# Nanobody edits against an HTH merR-type domain-containing protein

The target was an HTH merR-type domain-containing protein from Actinomycetota.

Target sequence: MTAPRYVLARRPEMQLDVFARRCGLHPDMVRRLVALGLLACSRDAGGQPMFEPSALATVARIQRLRRGLGLNYAAIGLVLDLLDRIDELESASRRRRTSLWTSTS

Starting nanobody (VHH), numbered sequentially along the chain: EVQLQESGGGLVQAGGSLRLSCAASGRTDRIAGIGWFRQAPGKEREFVAEIQLFRGNTYYADSVKGRFTISRDNAKNTVYLQMNSLKPEDTAVYYCAAITIESGGFAYWGQGTQVTVSS

The two are predicted to dock like this:
């Protein structure tokens, strides 16, 4: 077996099992978040999911939306789309983006 | 079970265009995403593109970004791969594959359609 490509390449992407442990989730739940479109990933040549460190924050946000607002996964998807769009617009203006939830902590 | 059927392959000159279709049937209510892979003779199958059906997110291999577009129609059972600016290195058998919510990975595969790009 060869070493995982991401270990030898240029980016600190995580394979599914490593990422799931970092999130405190079963790998099947991570796969379901990807399948539902709630969690973005890249794919290696074989189609296996690879995750950047920023995806950890996305999982944490999903969990806060579920626990804090009681949203179902469809509603979480809408909220994440809106937050992504806001981030894109604010990145174009070069303004630092705070999480919508940090204003109430 | 999920069944997938590709169509639209053929012979095309370099620089030309083709549109592939992937029709899904069977238990399509479990499909969360449809992707395209390709396999050239003597090479490993490689990822090309994916569309996630729940939210419409799309992903592309670097080698096809800007040339290929994955989409679906409103019926939700057919996914298209629009291939523009084709190159001889795009020559391969193209497979569509489905992700289900239960599998979380590409678990169902079509039989493939040949795409040949001549110079």

All structures were computed, and every effect on binding came from a calculated interface score rather than an experiment.

## CDR3 and the target's Arg31 and Arg43

The first mutant combined Ser103Lys and Gly104Leu in CDR3, and its predicted binding was weaker. Ser103 had made no lasting contact, while Gly104 had grazed the target's helical Arg31. The mutant could not be placed reliably. Charge repulsion from lysine or crowding by leucine may have contributed, but the pair did not separate them.

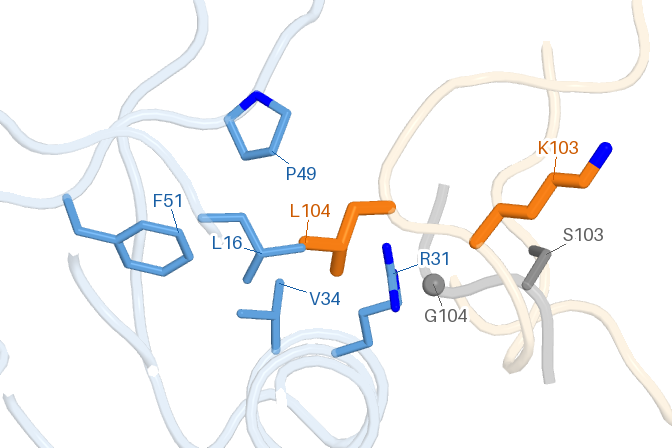
Ser103Lys and Gly104Leu near the target's Arg31 and Val34, with old side chains in gray, new ones in orange and target residues in blue. Dashes in these pictures mark polar contacts in a single prediction; only those that persist from model to model count as bonds in the text.

Ser103Thr alone was superior by the score. Where serine had no persistent partner, threonine lightly touched the target's Arg31. Its extra methyl group may have added a little surface without adding charge, though so faint a contact explained little. Thr103 entered the parent sequence, the best design so far.

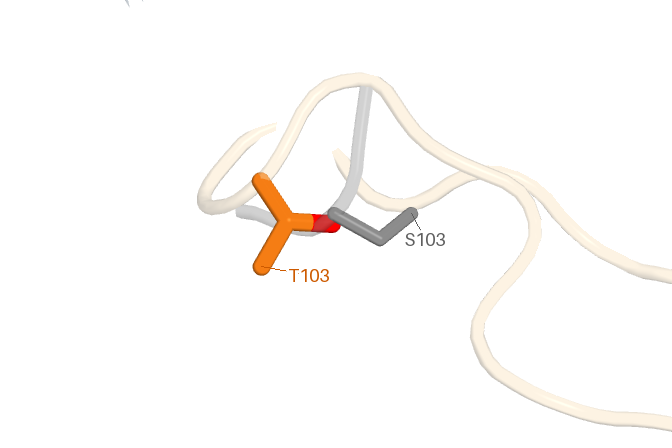
Ser103Thr, with no target residue near enough to be drawn.

With Thr103Trp and Phe106Val, predicted binding was about unchanged. Trp103 made a backbone hydrogen bond to the target's Arg31. Phe106 had rested on the target's strand residue Arg43, whereas Val106 met the target's Gly47 through packing and a backbone-to-backbone hydrogen bond. The pose shifted, adding packing elsewhere but breaking hydrogen bonds from the binder's Phe47 and Gln52. Gains and losses apparently cancelled, and neither edit was kept.

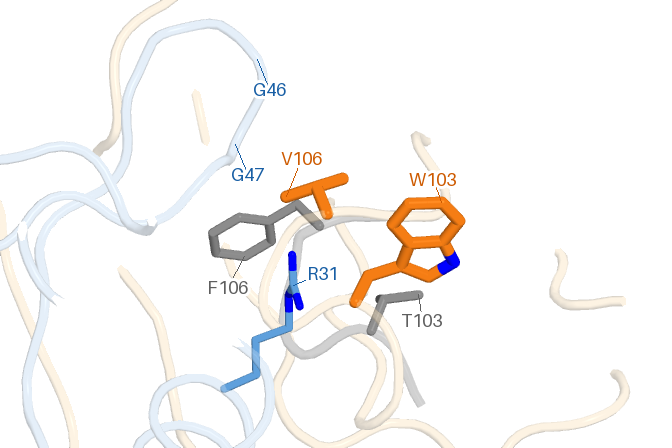
Thr103Trp and Phe106Val with the target's Arg31, Gly46 and Gly47, the old binder overlaid on the new pose.

Phe106Gly made predicted binding much weaker. It removed the ring that had lain against the target's Arg43, and no dependable binding pose emerged. Glycine offers no packing surface and loosens the backbone, and either could have mattered.

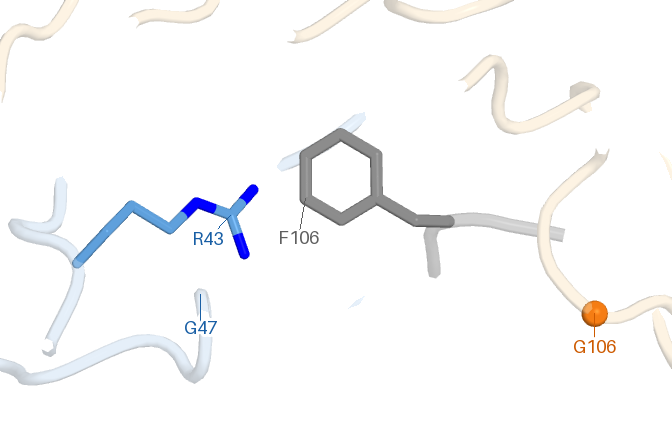
Phe106Gly overlaid on the earlier pose, with the target's Arg43 and Gly47.

The mutant carrying Ile101Ser and Gly104Pro was far inferior by the score. Ile101 had leaned on the target's Leu36, and Gly104 had skimmed the target's Arg31 and Ala35. The new complex was too uncertain to interpret. Serine gave up hydrophobic surface and proline restricted the loop, so both were plausible causes.

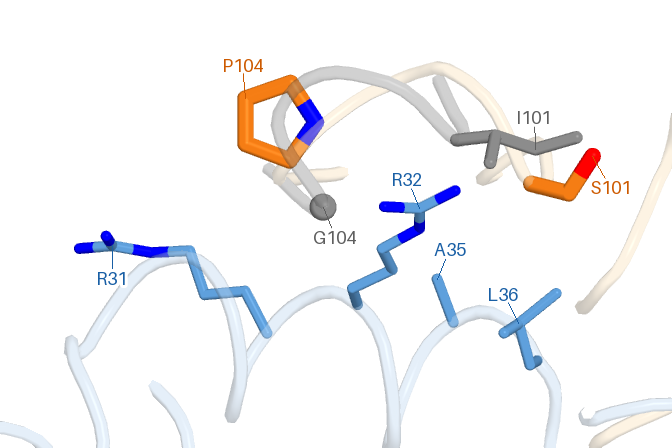
Ile101Ser and Gly104Pro beside the target's Arg31, Arg32, Ala35 and Leu36.

## CDR2 and CDR3 around the target's strands

Glu50Asn in CDR2, together with Thr103Lys, gave much weaker predicted binding and no trustworthy pose. Glu50 had formed a salt bridge with the target's Arg43, which neutral asparagine could not reproduce. Lysine also put a positive charge where Thr103 had brushed the target's Arg31. Both edits looked electrostatically unfavorable, but their shares were unknown.

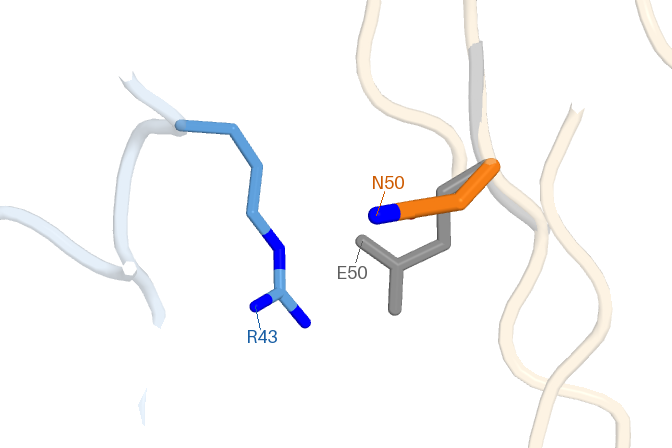
Glu50Asn overlaid on the earlier pose, with the target's Arg43.

Pairing Tyr59Asp in CDR2 with Phe106Tyr produced a far inferior mutant by the score. The original rings had lain against the target's Cys41 and Arg43, respectively, and the mutant's placement was unreliable. Aspartate replaced a broad aromatic surface with a small charged group, while tyrosine added a hydroxyl. Either might have disturbed the packing.

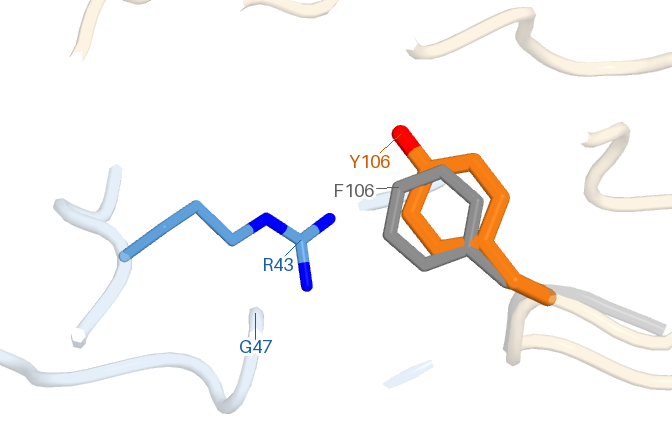
Phe106Tyr overlaid on the earlier pose, with the target's Arg43 and Gly47.

Predicted binding was stronger with Phe106Trp. Tryptophan preserved the contact with the target's Arg43 and added a hydrogen bond to the backbone of the target's Gly47. An indole offers both a broad face for arginine and an NH donor that phenylalanine lacks, which probably explained the gain. Trp106 joined Thr103 in the parent sequence.

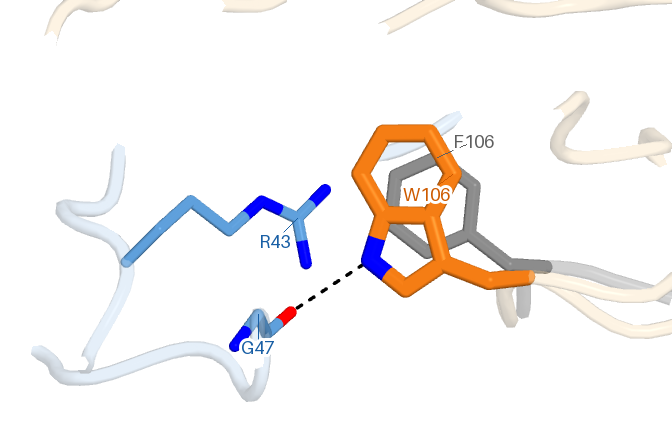
Phe106Trp with the target's Arg43 and Gly47.

## The loops at the target's Leu36 and Gly47

Phe54Tyr in CDR2 and Gly104Gln together left predicted binding much weaker. Phe54 had sat against the target's helical Leu36, and Gly104 had just reached the target's Arg31 and Ala35. No credible pose remained. A hydroxyl might have suited the hydrophobic patch poorly, or glutamine might have lacked room.

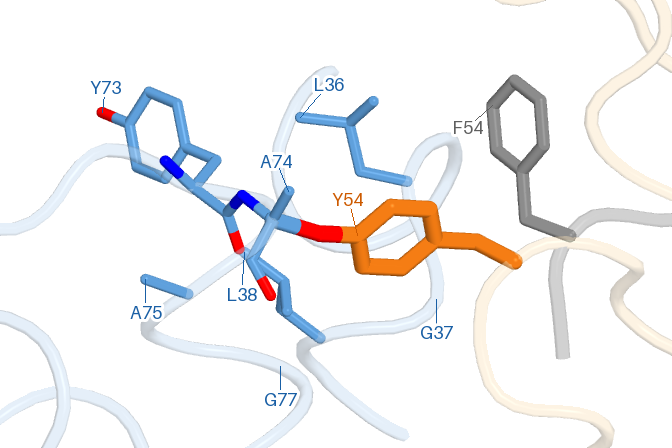
Phe54Tyr among the target's Leu36, Gly37, Leu38, Ala74 and Gly77.

Ile101Phe with Trp106Leu was far inferior by the score. Ile101 had made only glancing contact with the target's Arg32 and Leu36, and Trp106 had engaged the target's Arg43 and Gly47. The mutant could not be positioned with confidence. Leucine lacked the indole's face and donor, but a poor fit of Phe101 was also possible.

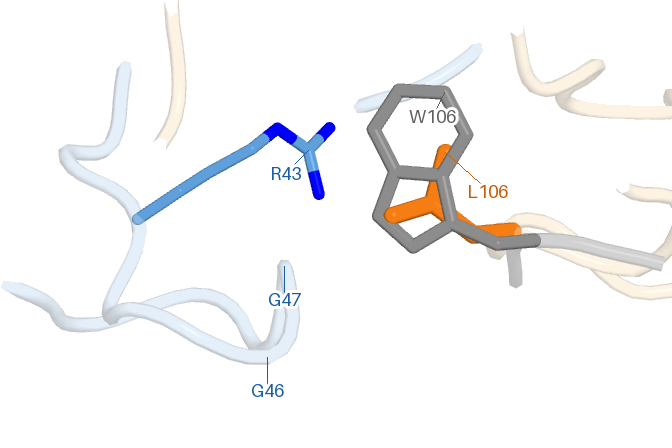
Trp106Leu with the target's Arg43, Gly46 and Gly47.

On its own, Trp106Tyr gave weaker predicted binding. Tyrosine held no consistent contact, losing both the packing against the target's Arg43 and the hydrogen bond to its Gly47. New contacts from the binder's Gln52, Tyr59 and Ile101 did not compensate. A ring with a donor was apparently not enough, which suggested that tryptophan's geometry mattered.

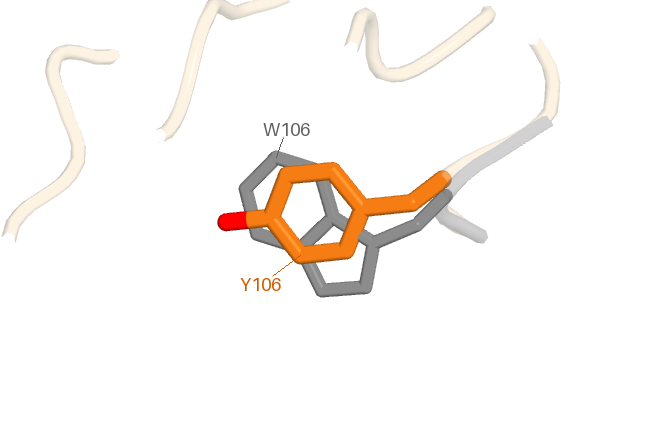
Trp106Tyr, with the old binder overlaid on the new pose and no target residue near enough to be drawn.

## The target's helices and the loop at Gly37

The CDR3 edit Thr100Ser scored about level with the parent sequence. Threonine's faint touch on the target's Ala35 disappeared, while the binder's Arg55 gained packing against the target's Gly77. The methyl group seemed to contribute little, and Thr100 stayed.

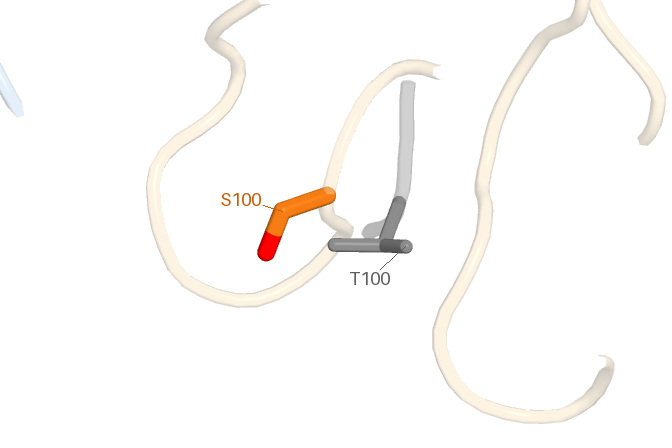
Thr100Ser, with no target residue within drawing range.

When Phe54Tyr was combined with Gly104Arg, predicted binding was much weaker. No reliable pose replaced the one in which Phe54 met the target's Leu36 and Gly104 bordered its Arg31 and Ala35. Arginine could have repelled the target's Arg31, but tyrosine remained a suspect too. Every mutant replacing Gly104 had done worse, although each had carried a second edit.

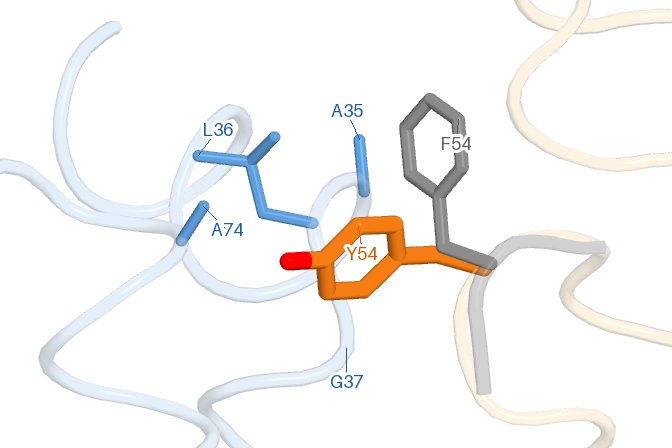
Phe54Tyr overlaid on the earlier pose, with the target's Ala35, Leu36, Gly37 and Ala74.

Arg55Ser in CDR2 was inferior by the score. Arginine had formed a salt bridge with the target's Asp81, hydrogen-bonded to the backbones of its Gly37 and Gly77, and lain against that same Gly37. Serine maintained none of these contacts. It was presumably too short to span the target's loop and helix, and it had no charge to pair with aspartate.

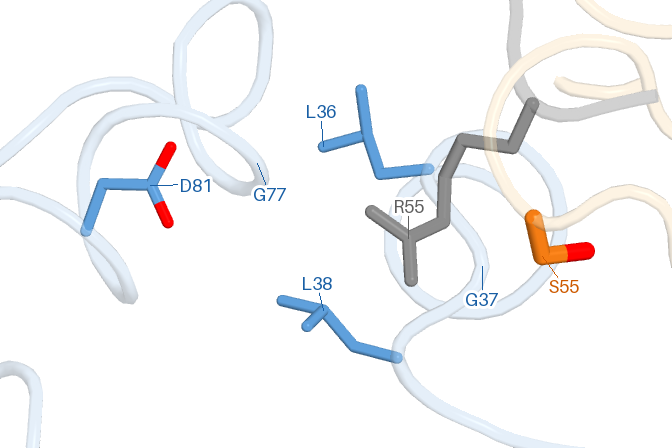
Arg55Ser with the target's Gly37, Gly77 and Asp81.

Predicted binding was also weaker after Ile101Pro. Isoleucine had grazed the target's Arg32 and Leu36, whereas proline grazed its Arg32 and Ala35. This small exchange hardly explained the result, though proline's shorter reach or constrained backbone may have contributed.

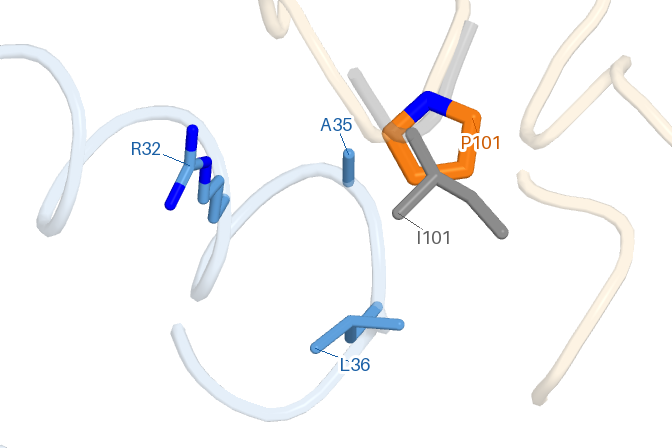
Ile101Pro beside the target's Arg32, Ala35 and Leu36.

The double edit Glu50His and Arg55Gly yielded a mutant far inferior by the score. It removed the side chains that formed salt bridges with the target's Arg43 and Asp81, along with Arg55's hydrogen bonds, and the pose became uncertain. The result fitted an important role for these charge pairs without showing how much each contributed.

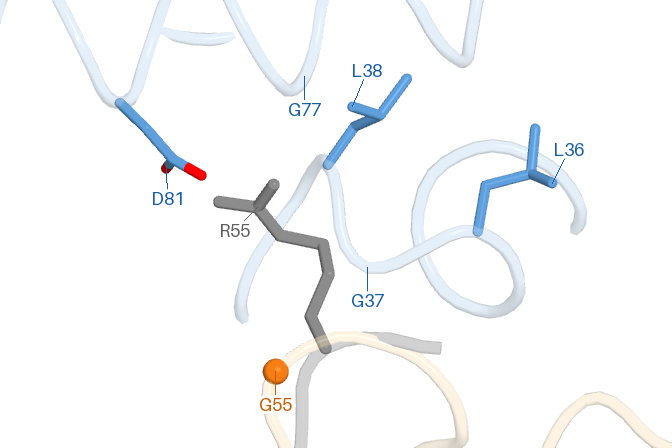
Arg55Gly overlaid on the earlier pose, with the target's Gly37, Gly77 and Asp81.

Gln52Asn in CDR2, made with Ile101Leu, gave stronger predicted binding. Glutamine had hydrogen-bonded to the backbone of the target's Val34, and the shorter asparagine reached the backbones of both Val34 and Ala35. Leu101 settled against the target's Ala35 and Leu36, where isoleucine's contacts had been marginal. The binder's Glu50, Arg55 and Tyr59 also gained packing. The fit around the helix end seemed closer, though neither edit could be credited alone. Both passed into the parent sequence.

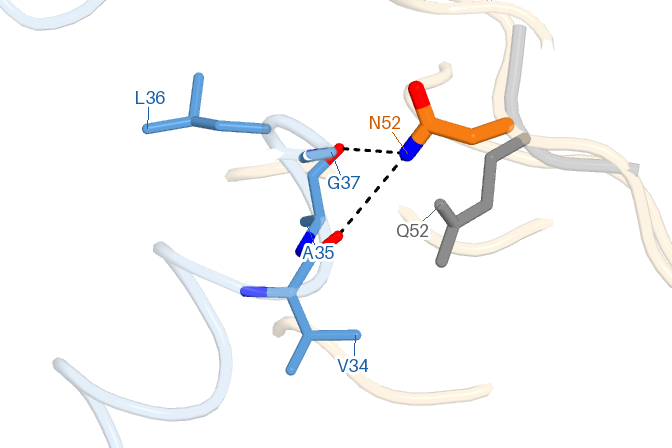
Gln52Asn with the target's Val34, Ala35, Leu36 and Gly37.

Phe54Ile plus the CDR3 edit Gly105Arg was superior by the score. Isoleucine retained the contact with the target's Leu36, so that contact needed no ring. Gly105 had only brushed the target's Arg31, but Arg105 lay against it and formed a salt bridge with the target's Asp28. That bridge may have outweighed the proximity of like charges and the loss of Arg55's hydrogen bond to the target's Gly77, although Ile54's share was unknown. Both edits were carried forward.

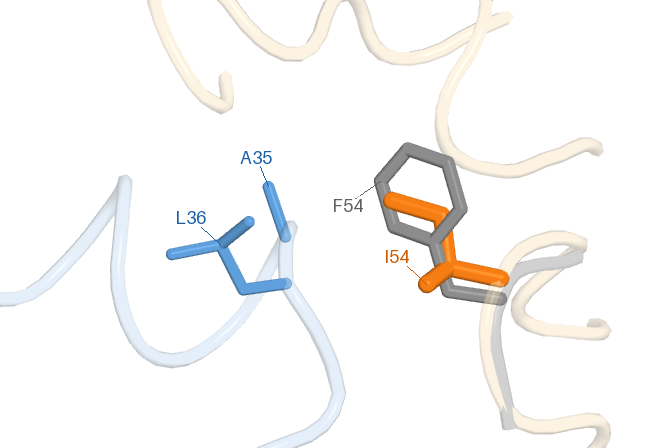
Phe54Ile beside the target's Ala35 and Leu36.

Gly33Ser in CDR1 and Asn57Leu in CDR2 left predicted binding essentially unchanged. Position 33 had no stable target contact with either residue. Leu57 pressed against the target's Gly37, which asparagine had only skimmed. Meanwhile, the binder's Tyr59 traded the target's Ser42 and Arg43 for Cys41, and Glu50 lost packing against the target's Arg43. Contacts seemed redistributed rather than improved, and neither edit was retained.

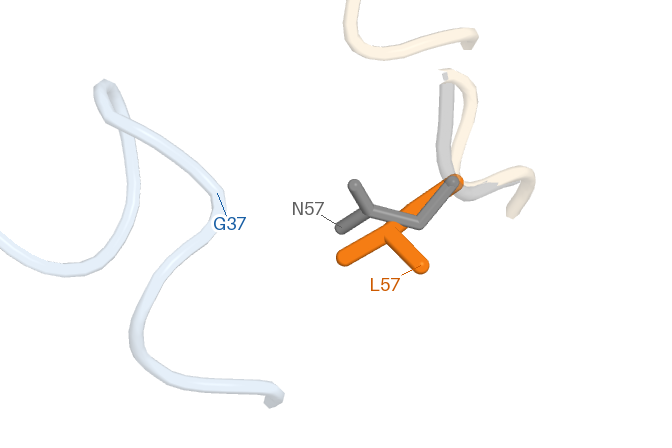
Asn57Leu next to the target's Gly37.

## The resulting interface

The best design carried Gln52Asn, Phe54Ile, Ile101Leu, Ser103Thr, Gly105Arg and Phe106Trp. Its predicted binding was much stronger than that of the starting nanobody, and its interface was modelled with confidence.

Final sequence: EVQLQESGGGLVQAGGSLRLSCAASGRTDRIAGIGWFRQAPGKEREFVAEINLIRGNTYYADSVKGRFTISRDNAKNTVYLQMNSLKPEDTAVYYCAAITLETGRWAYWGQGTQVTVSS

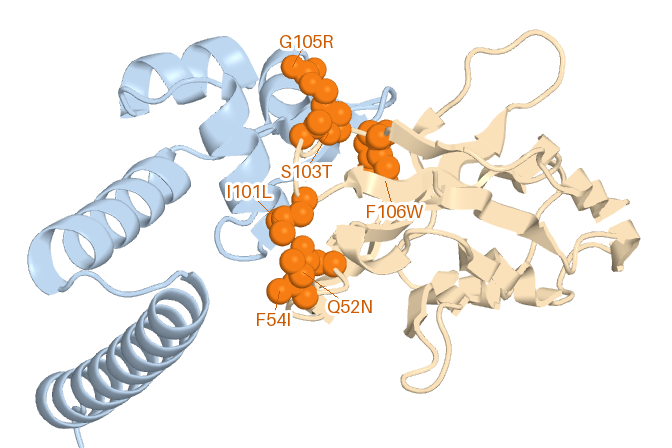
The whole final complex, with the target in pale blue, the binder in pale orange and side chains that differ from the start as orange spheres.

## What the predictions favored against this target

At the target's strands, the predictions favored the binder's acidic Glu50 opposite Arg43, and Trp106 lying against that arginine while hydrogen-bonding to the target's Gly47 backbone. The binder's Tyr59 and framework Phe37 and Phe47 supplied further aromatic packing.

At the target's Ala35 and Leu36, the favored design used the binder's hydrophobic Ala32, Ile54 and Leu101. The short amide of Asn52 bonded to the target's Ala35 backbone in the final model. Long, positive side chains suited the target's aspartates, with Arg55 reaching Asp81 and Arg105 reaching Asp28. Threonine was preferred to serine at binder position 103. The edits at 52, 54, 101 and 105 were supported only as pairs.

Single edits argued against glycine or tyrosine at binder position 106, serine at 55 and proline at 101. More tentatively, paired edits argued against replacing Glu50, Tyr59 or Gly104, and against tyrosine at 54 or lysine at 103. Overall, the predictions favored complementary charges and backbone hydrogen bonds around closely fitted hydrophobic contacts.